# Fitting a two-helix minibinder to a Bacteroidales VRR-NUC protein

A phenylalanine on a beta strand offers its ring to the binder at this site, with methionines, tyrosines and a helix carrying basic residues elsewhere along the interface. The target is a VRR-NUC domain-containing protein from Bacteroidales, and the binder is a pair of helices totaling 66 residues. All structures and binding effects here are computed, and none has been tested at the bench.

Target sequence: MKRDEDHIQETCVRWYRLVHRDKMITSFPAGYVFGGDATKRAILGKRMKDMGYMKGVPDLFIPHANRFYHGMFIEMKTPKGRLSPEQKESIRRLESENYKCTVCRSLDEFMKAVNEYMDAI

Starting binder: SRLEAVKRLARELLANAEGAQAMVQEALDDMRRDPRGGTEQDIENTEDFLRQFRAAMAQLRRILAQ

Each design is made from the template, meaning the best binder so far, and compared with it. Edited residues always belong to the binder.

## 1. Val24Trp

Val24, on the first helix, rests against target Phe34 and Met48. With tryptophan here, the design is predicted to bind worse, and valine stays. No reliable binding geometry emerges, so it is only an inference that the indole is too bulky for the space.

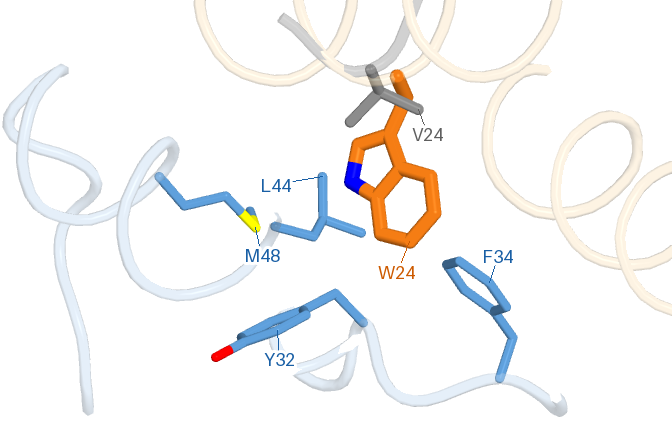
Val24Trp, with the old side chain in gray, the new one in orange, and target Tyr32, Phe34, Leu44 and Met48 in blue. Here and below, any dashes link polar atoms that lie close in one sampled model; only those that persist from model to model count as bonds in the text.

## 2. Leu60Ala

Leu60, on the second helix, lies against the strand phenylalanine, target Phe28. Trimming it to alanine is a predicted loss, and the template is unchanged. The modeled arrangement is uncertain, but a lone methyl group probably cannot cover the ring as leucine does.

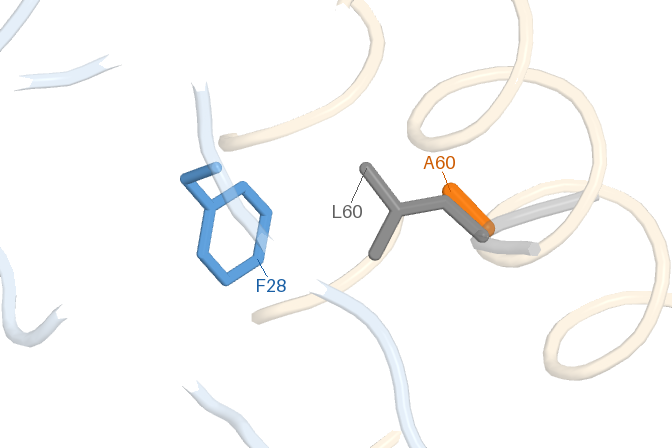
Leu60Ala beside target Phe28.

## 3. Ala20Glu

Ala20 sits on the first helix, touching target Tyr53. Computed binding goes down with glutamate, so the edit is dropped. The binder cannot be placed with confidence. A plausible cause is that a long, charged side chain is costly to bury where a methyl group meets an aromatic ring.

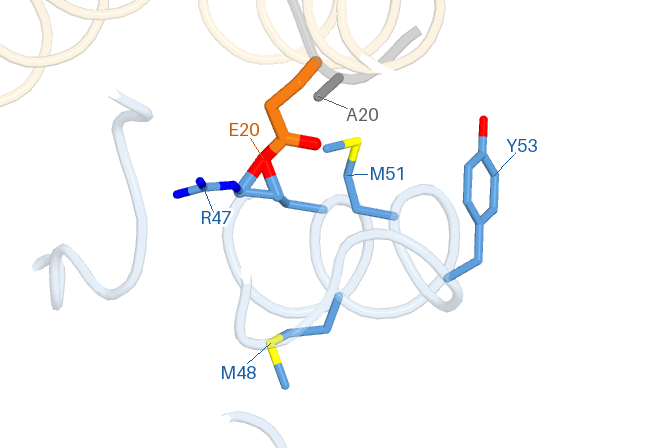
Ala20Glu among target Arg47, Met48, Met51 and Tyr53.

## 4. Gln59Asp

Gln59, on the second helix, leans on target Thr26. Aspartate is predicted to stabilize the complex and enters the template. It keeps the Thr26 contact, adds a hydrogen bond to that residue and also touches target Met24. The shorter side chain may present an acceptor at the right distance while having less flexibility to lose.

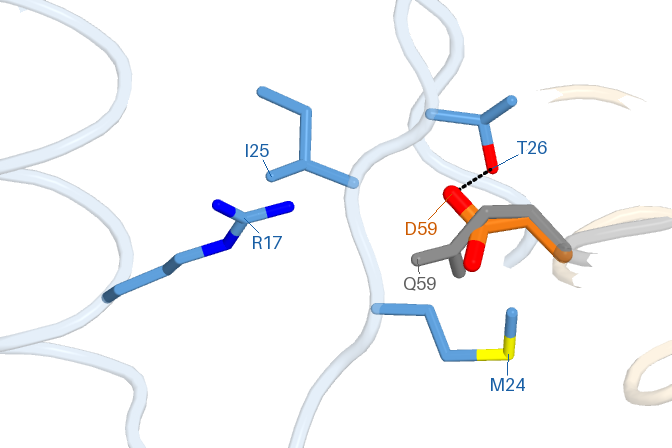
Gln59Asp with target Arg17, Met24, Ile25 and Thr26.

## 5. Leu60Val

On the Asp59 template, valine replaces the leucine that meets target Phe28. This design is expected to be a much weaker binder, and leucine remains. There is no trustworthy model of the new contacts. Valine is still hydrophobic, but its shorter reach and lower helix propensity could both count against it.

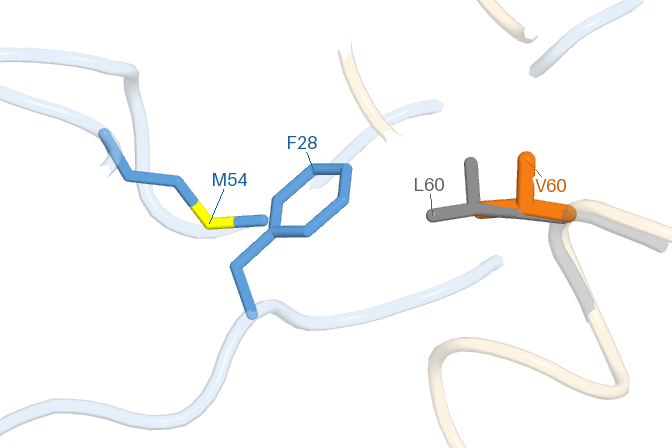
Leu60Val near target Phe28 and Met54.

## 6. Leu60Ala

Alanine again replaces Leu60 opposite target Phe28, this time with Asp59 next door. The predicted loss is large, and the template stands. Once more the placement of the binder is unresolved. Whatever Asp59 contributes, it apparently cannot make up for the missing hydrophobic bulk.

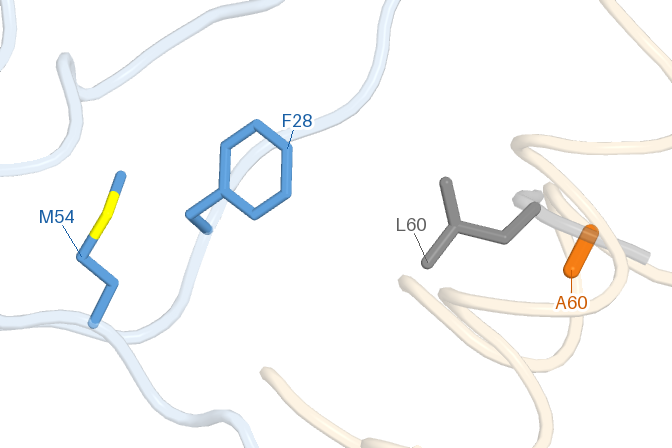
Leu60Ala near target Phe28 and Met54.

## 7. Arg2Ser

At the start of the first helix, Arg2 contacts target Ala65 and His70 and hydrogen bonds to the backbone of target Arg67 and Tyr69. The serine design is predicted to bind far better and becomes the template. Ser2 gives up the other loop contacts, stays against His70 and forms a hydrogen bond with it. One compact polar contact may be worth more here than several that require pinning down a long, flexible arginine.

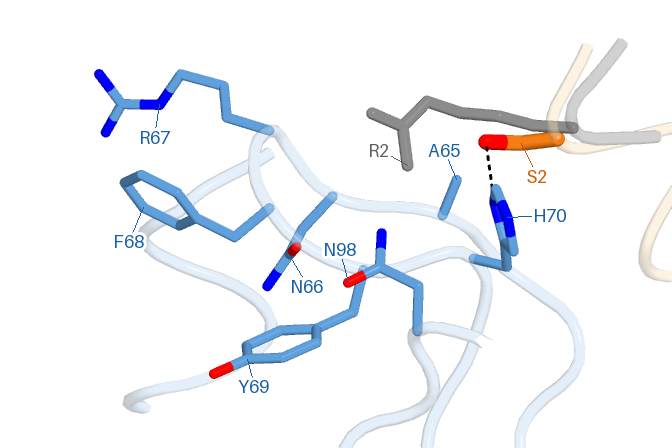
Arg2Ser by the target segment from Ala65 to His70, with target Asn98.

## 8. Gln52Arg

Gln52, on the second helix, touches target Pro29. Arginine leaves computed binding about where it was, so glutamine is retained. The new side chain meets the same proline and finds no charged partner, which suggests that the aliphatic stem of either residue serves.

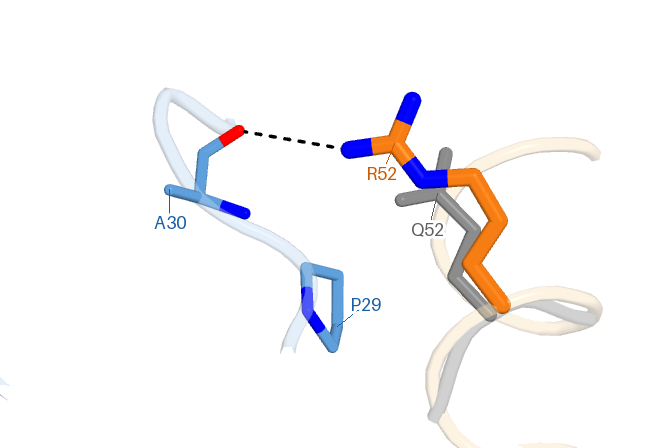
Gln52Arg next to target Pro29 and Ala30.

## 9. Leu60Val

With Ser2 now in the template, valine is again substituted for Leu60 at target Phe28. The edit is predicted to destabilize the complex and is not kept. Valine does touch Phe28 in this model. Elsewhere, binder Asn16 gains a hydrogen bond to the backbone of target Met54 and binder Val24 meets target Tyr32, while binder Glu26 loses its salt bridge to target Arg47. Together with the alanine designs, this suggests that merely touching the ring is not enough, and that leucine's length and shape matter.

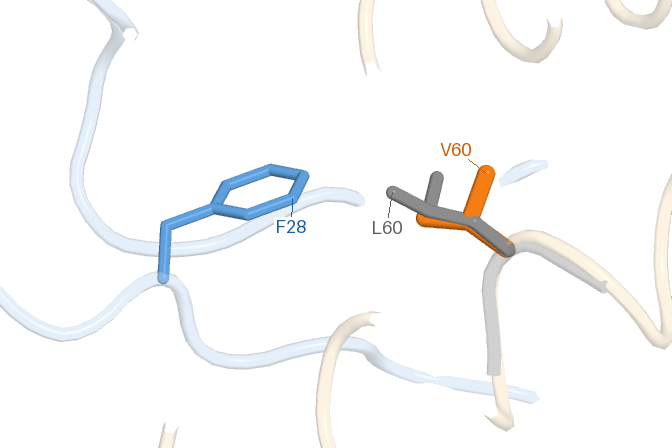
Leu60Val facing target Phe28.

## 10. Ile63His

Ile63, late in the second helix, nestles among target Met24, Phe61 and Pro63. Histidine is expected to make a weaker binder, and isoleucine stays. Only the Pro63 contact survives, and binder Leu13 also comes away from target Met54. A flat, polar imidazole seems a poor match for this greasy patch.

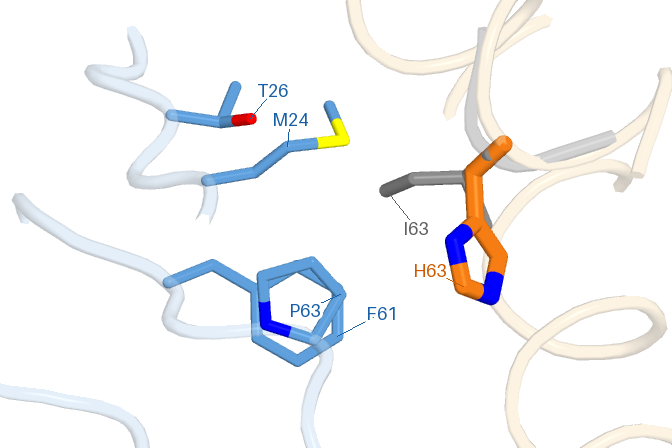
Ile63His with target Met24, Thr26, Phe61 and Pro63.

## 11. Leu9Val

Leu9, on the first helix, reaches target Phe73, Leu94 and Tyr99. Predicted binding is essentially unchanged with valine, and the template keeps leucine. Val9 touches only Tyr99, while binder Leu13 trades target Met54 for Val57 and binder Asn16 hydrogen bonds to the Met54 backbone. These adjustments may offset the lost packing.

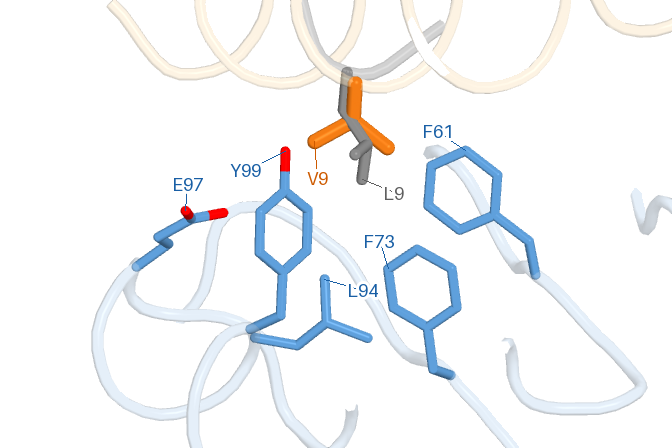
Leu9Val amid target Phe61, Phe73, Leu94, Glu97 and Tyr99.

## 12. Glu12Gln

Glu12, on the first helix, forms a salt bridge with target Arg93. The neutral amide is predicted to bind about as well, and is not adopted. Gln12 has no lasting contact with the target, though binder Val24 picks up target Met48. The salt bridge probably adds little net energy, as is common for ion pairs that compete with water.

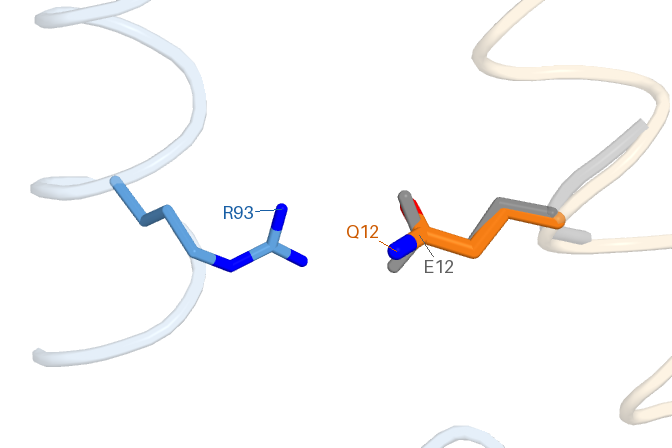
Glu12Gln opposite target Arg93.

## 13. Phe53Asn

Phe53, on the second helix, sets its ring against target Pro29 and Tyr53. Computed binding goes up with asparagine, and the edit is carried forward. Asn53 keeps only Pro29, but binder Ala56 now reaches target Phe28 and binder Asn16 hydrogen bonds to the backbone of target Met54. Removing the large ring may let the helices settle closer to the target.

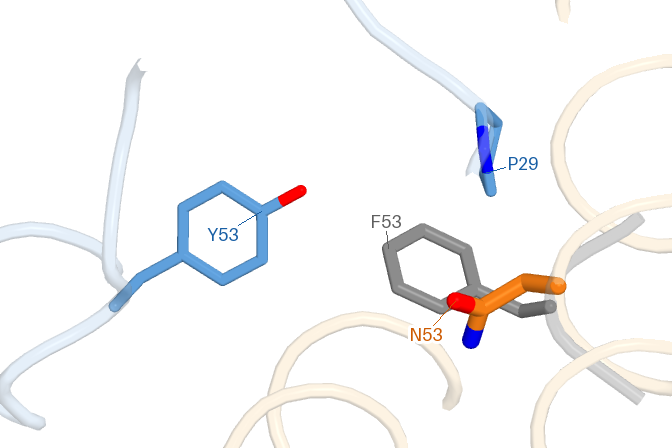
Phe53Asn beside target Pro29 and Tyr53.

## 14. Gln66Arg

Gln66, the binder's C-terminal residue, makes no persistent contact with the target. Arginine brings neither a clear predicted gain nor a loss, so glutamine remains. Arg66 hydrogen bonds to the backbone of target Pro63, while binder Asp59 loses touch with target Met24. A bond from a mobile chain end may barely repay the cost of ordering it.

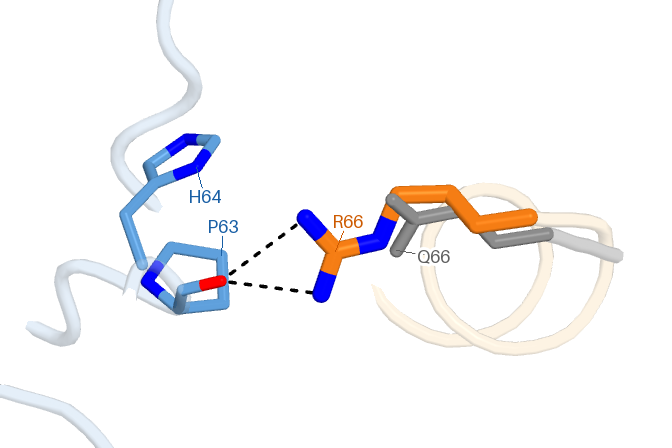
Gln66Arg near target Pro63 and His64.

## 15. Met23Ile and Gly38Val

Met23, on the first helix, lies against target Arg47, Met48 and Met51, while Gly38, in the loop between the helices, only grazes target Gly36. Together the edits are predicted to stabilize the complex, and both join the template. Ile23 keeps the same partners, and Val38 rests on target Lys40. That lysine also gains a salt bridge with binder Asp30 and a hydrogen bond to the backbone of binder Asp34, and binder Ala20 meets target Met48. A snugger fit along this target helix is a likely explanation, but neither edit can be credited alone.

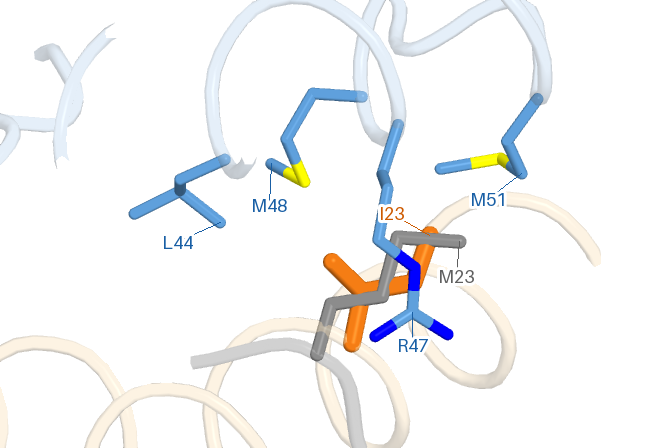
Met23Ile with target Leu44, Arg47, Met48 and Met51.

## 16. Glu26Gly

Glu26, on the first helix, pairs with target Arg47. Computed binding holds roughly level with glycine, and the template keeps glutamate. The salt bridge disappears, as does the one between binder Asp30 and target Lys40. Neither pair appears to contribute much on balance.

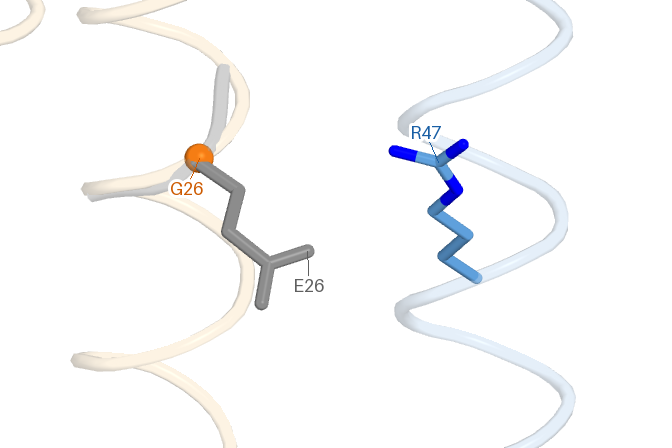
Glu26Gly across from target Arg47.

## 17. Gln41Glu

Gln41, early in the second helix, has no regular partner on the target. The glutamate design is expected to bind about equally well and is not taken forward. Glu41 finds no partner either, so the added charge probably has little to act on.

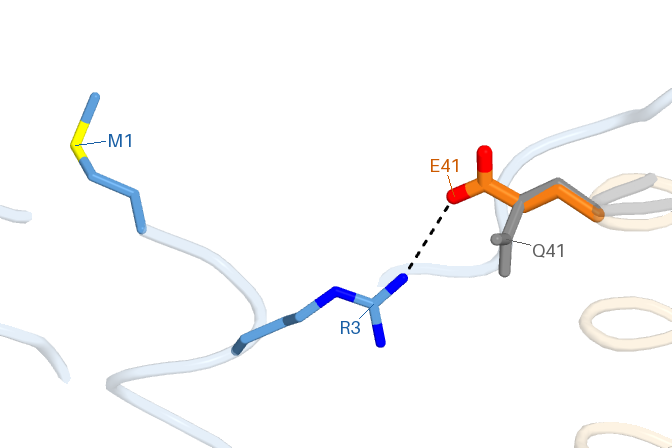
Gln41Glu with target Met1 and Arg3.

## What this target wants from a binder

The best of the series is design 15, which carries Arg2Ser, Met23Ile, Gly38Val, Phe53Asn and Gln59Asp. It is predicted to bind far better than the starting binder, and its interface is modeled with confidence.

Final binder: SSLEAVKRLARELLANAEGAQAIVQEALDDMRRDPRGVTEQDIENTEDFLRQNRAAMADLRRILAQ

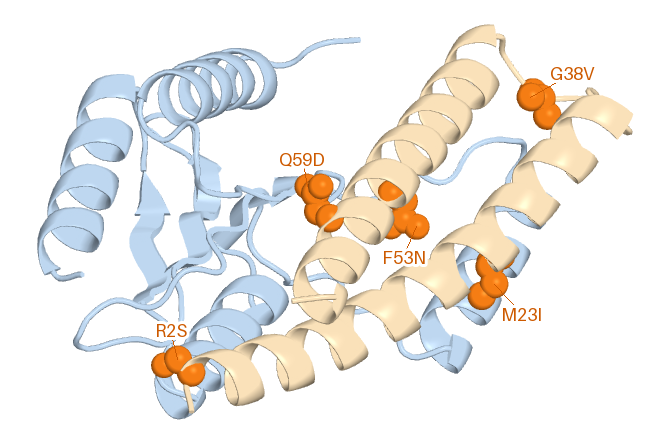
The whole final complex, with the target in pale blue, the binder in pale orange and the side chains that differ from the start as orange spheres.

The predictions favor full-sized aliphatic anchors on the binder's second helix: Leu60 on target Phe28, and Ile63 among target Met24, Phe61 and Pro63. On the first helix, they favor compact nonpolar residues, Ala20 and Val24, around target Met48 and Tyr53. Binder Ile23 and Val38 are favored as a pair along the target helix that carries Lys40 and Met48.

Short polar side chains are preferred at three other binder positions. Ser2 hydrogen bonds to target His70, Asp59 does the same with target Thr26, and Asn53 does better than phenylalanine beside target Pro29. Binder positions 9, 41, 52 and 66 tolerate the edits tried, and the salt bridges from Glu12 and Glu26 can each be removed with little predicted effect.

The models argue against shortening Leu60, putting histidine at 63, or introducing tryptophan at 24 or glutamate at 20. Overall, they reward side chains that fit the local shape more than they reward individual salt bridges.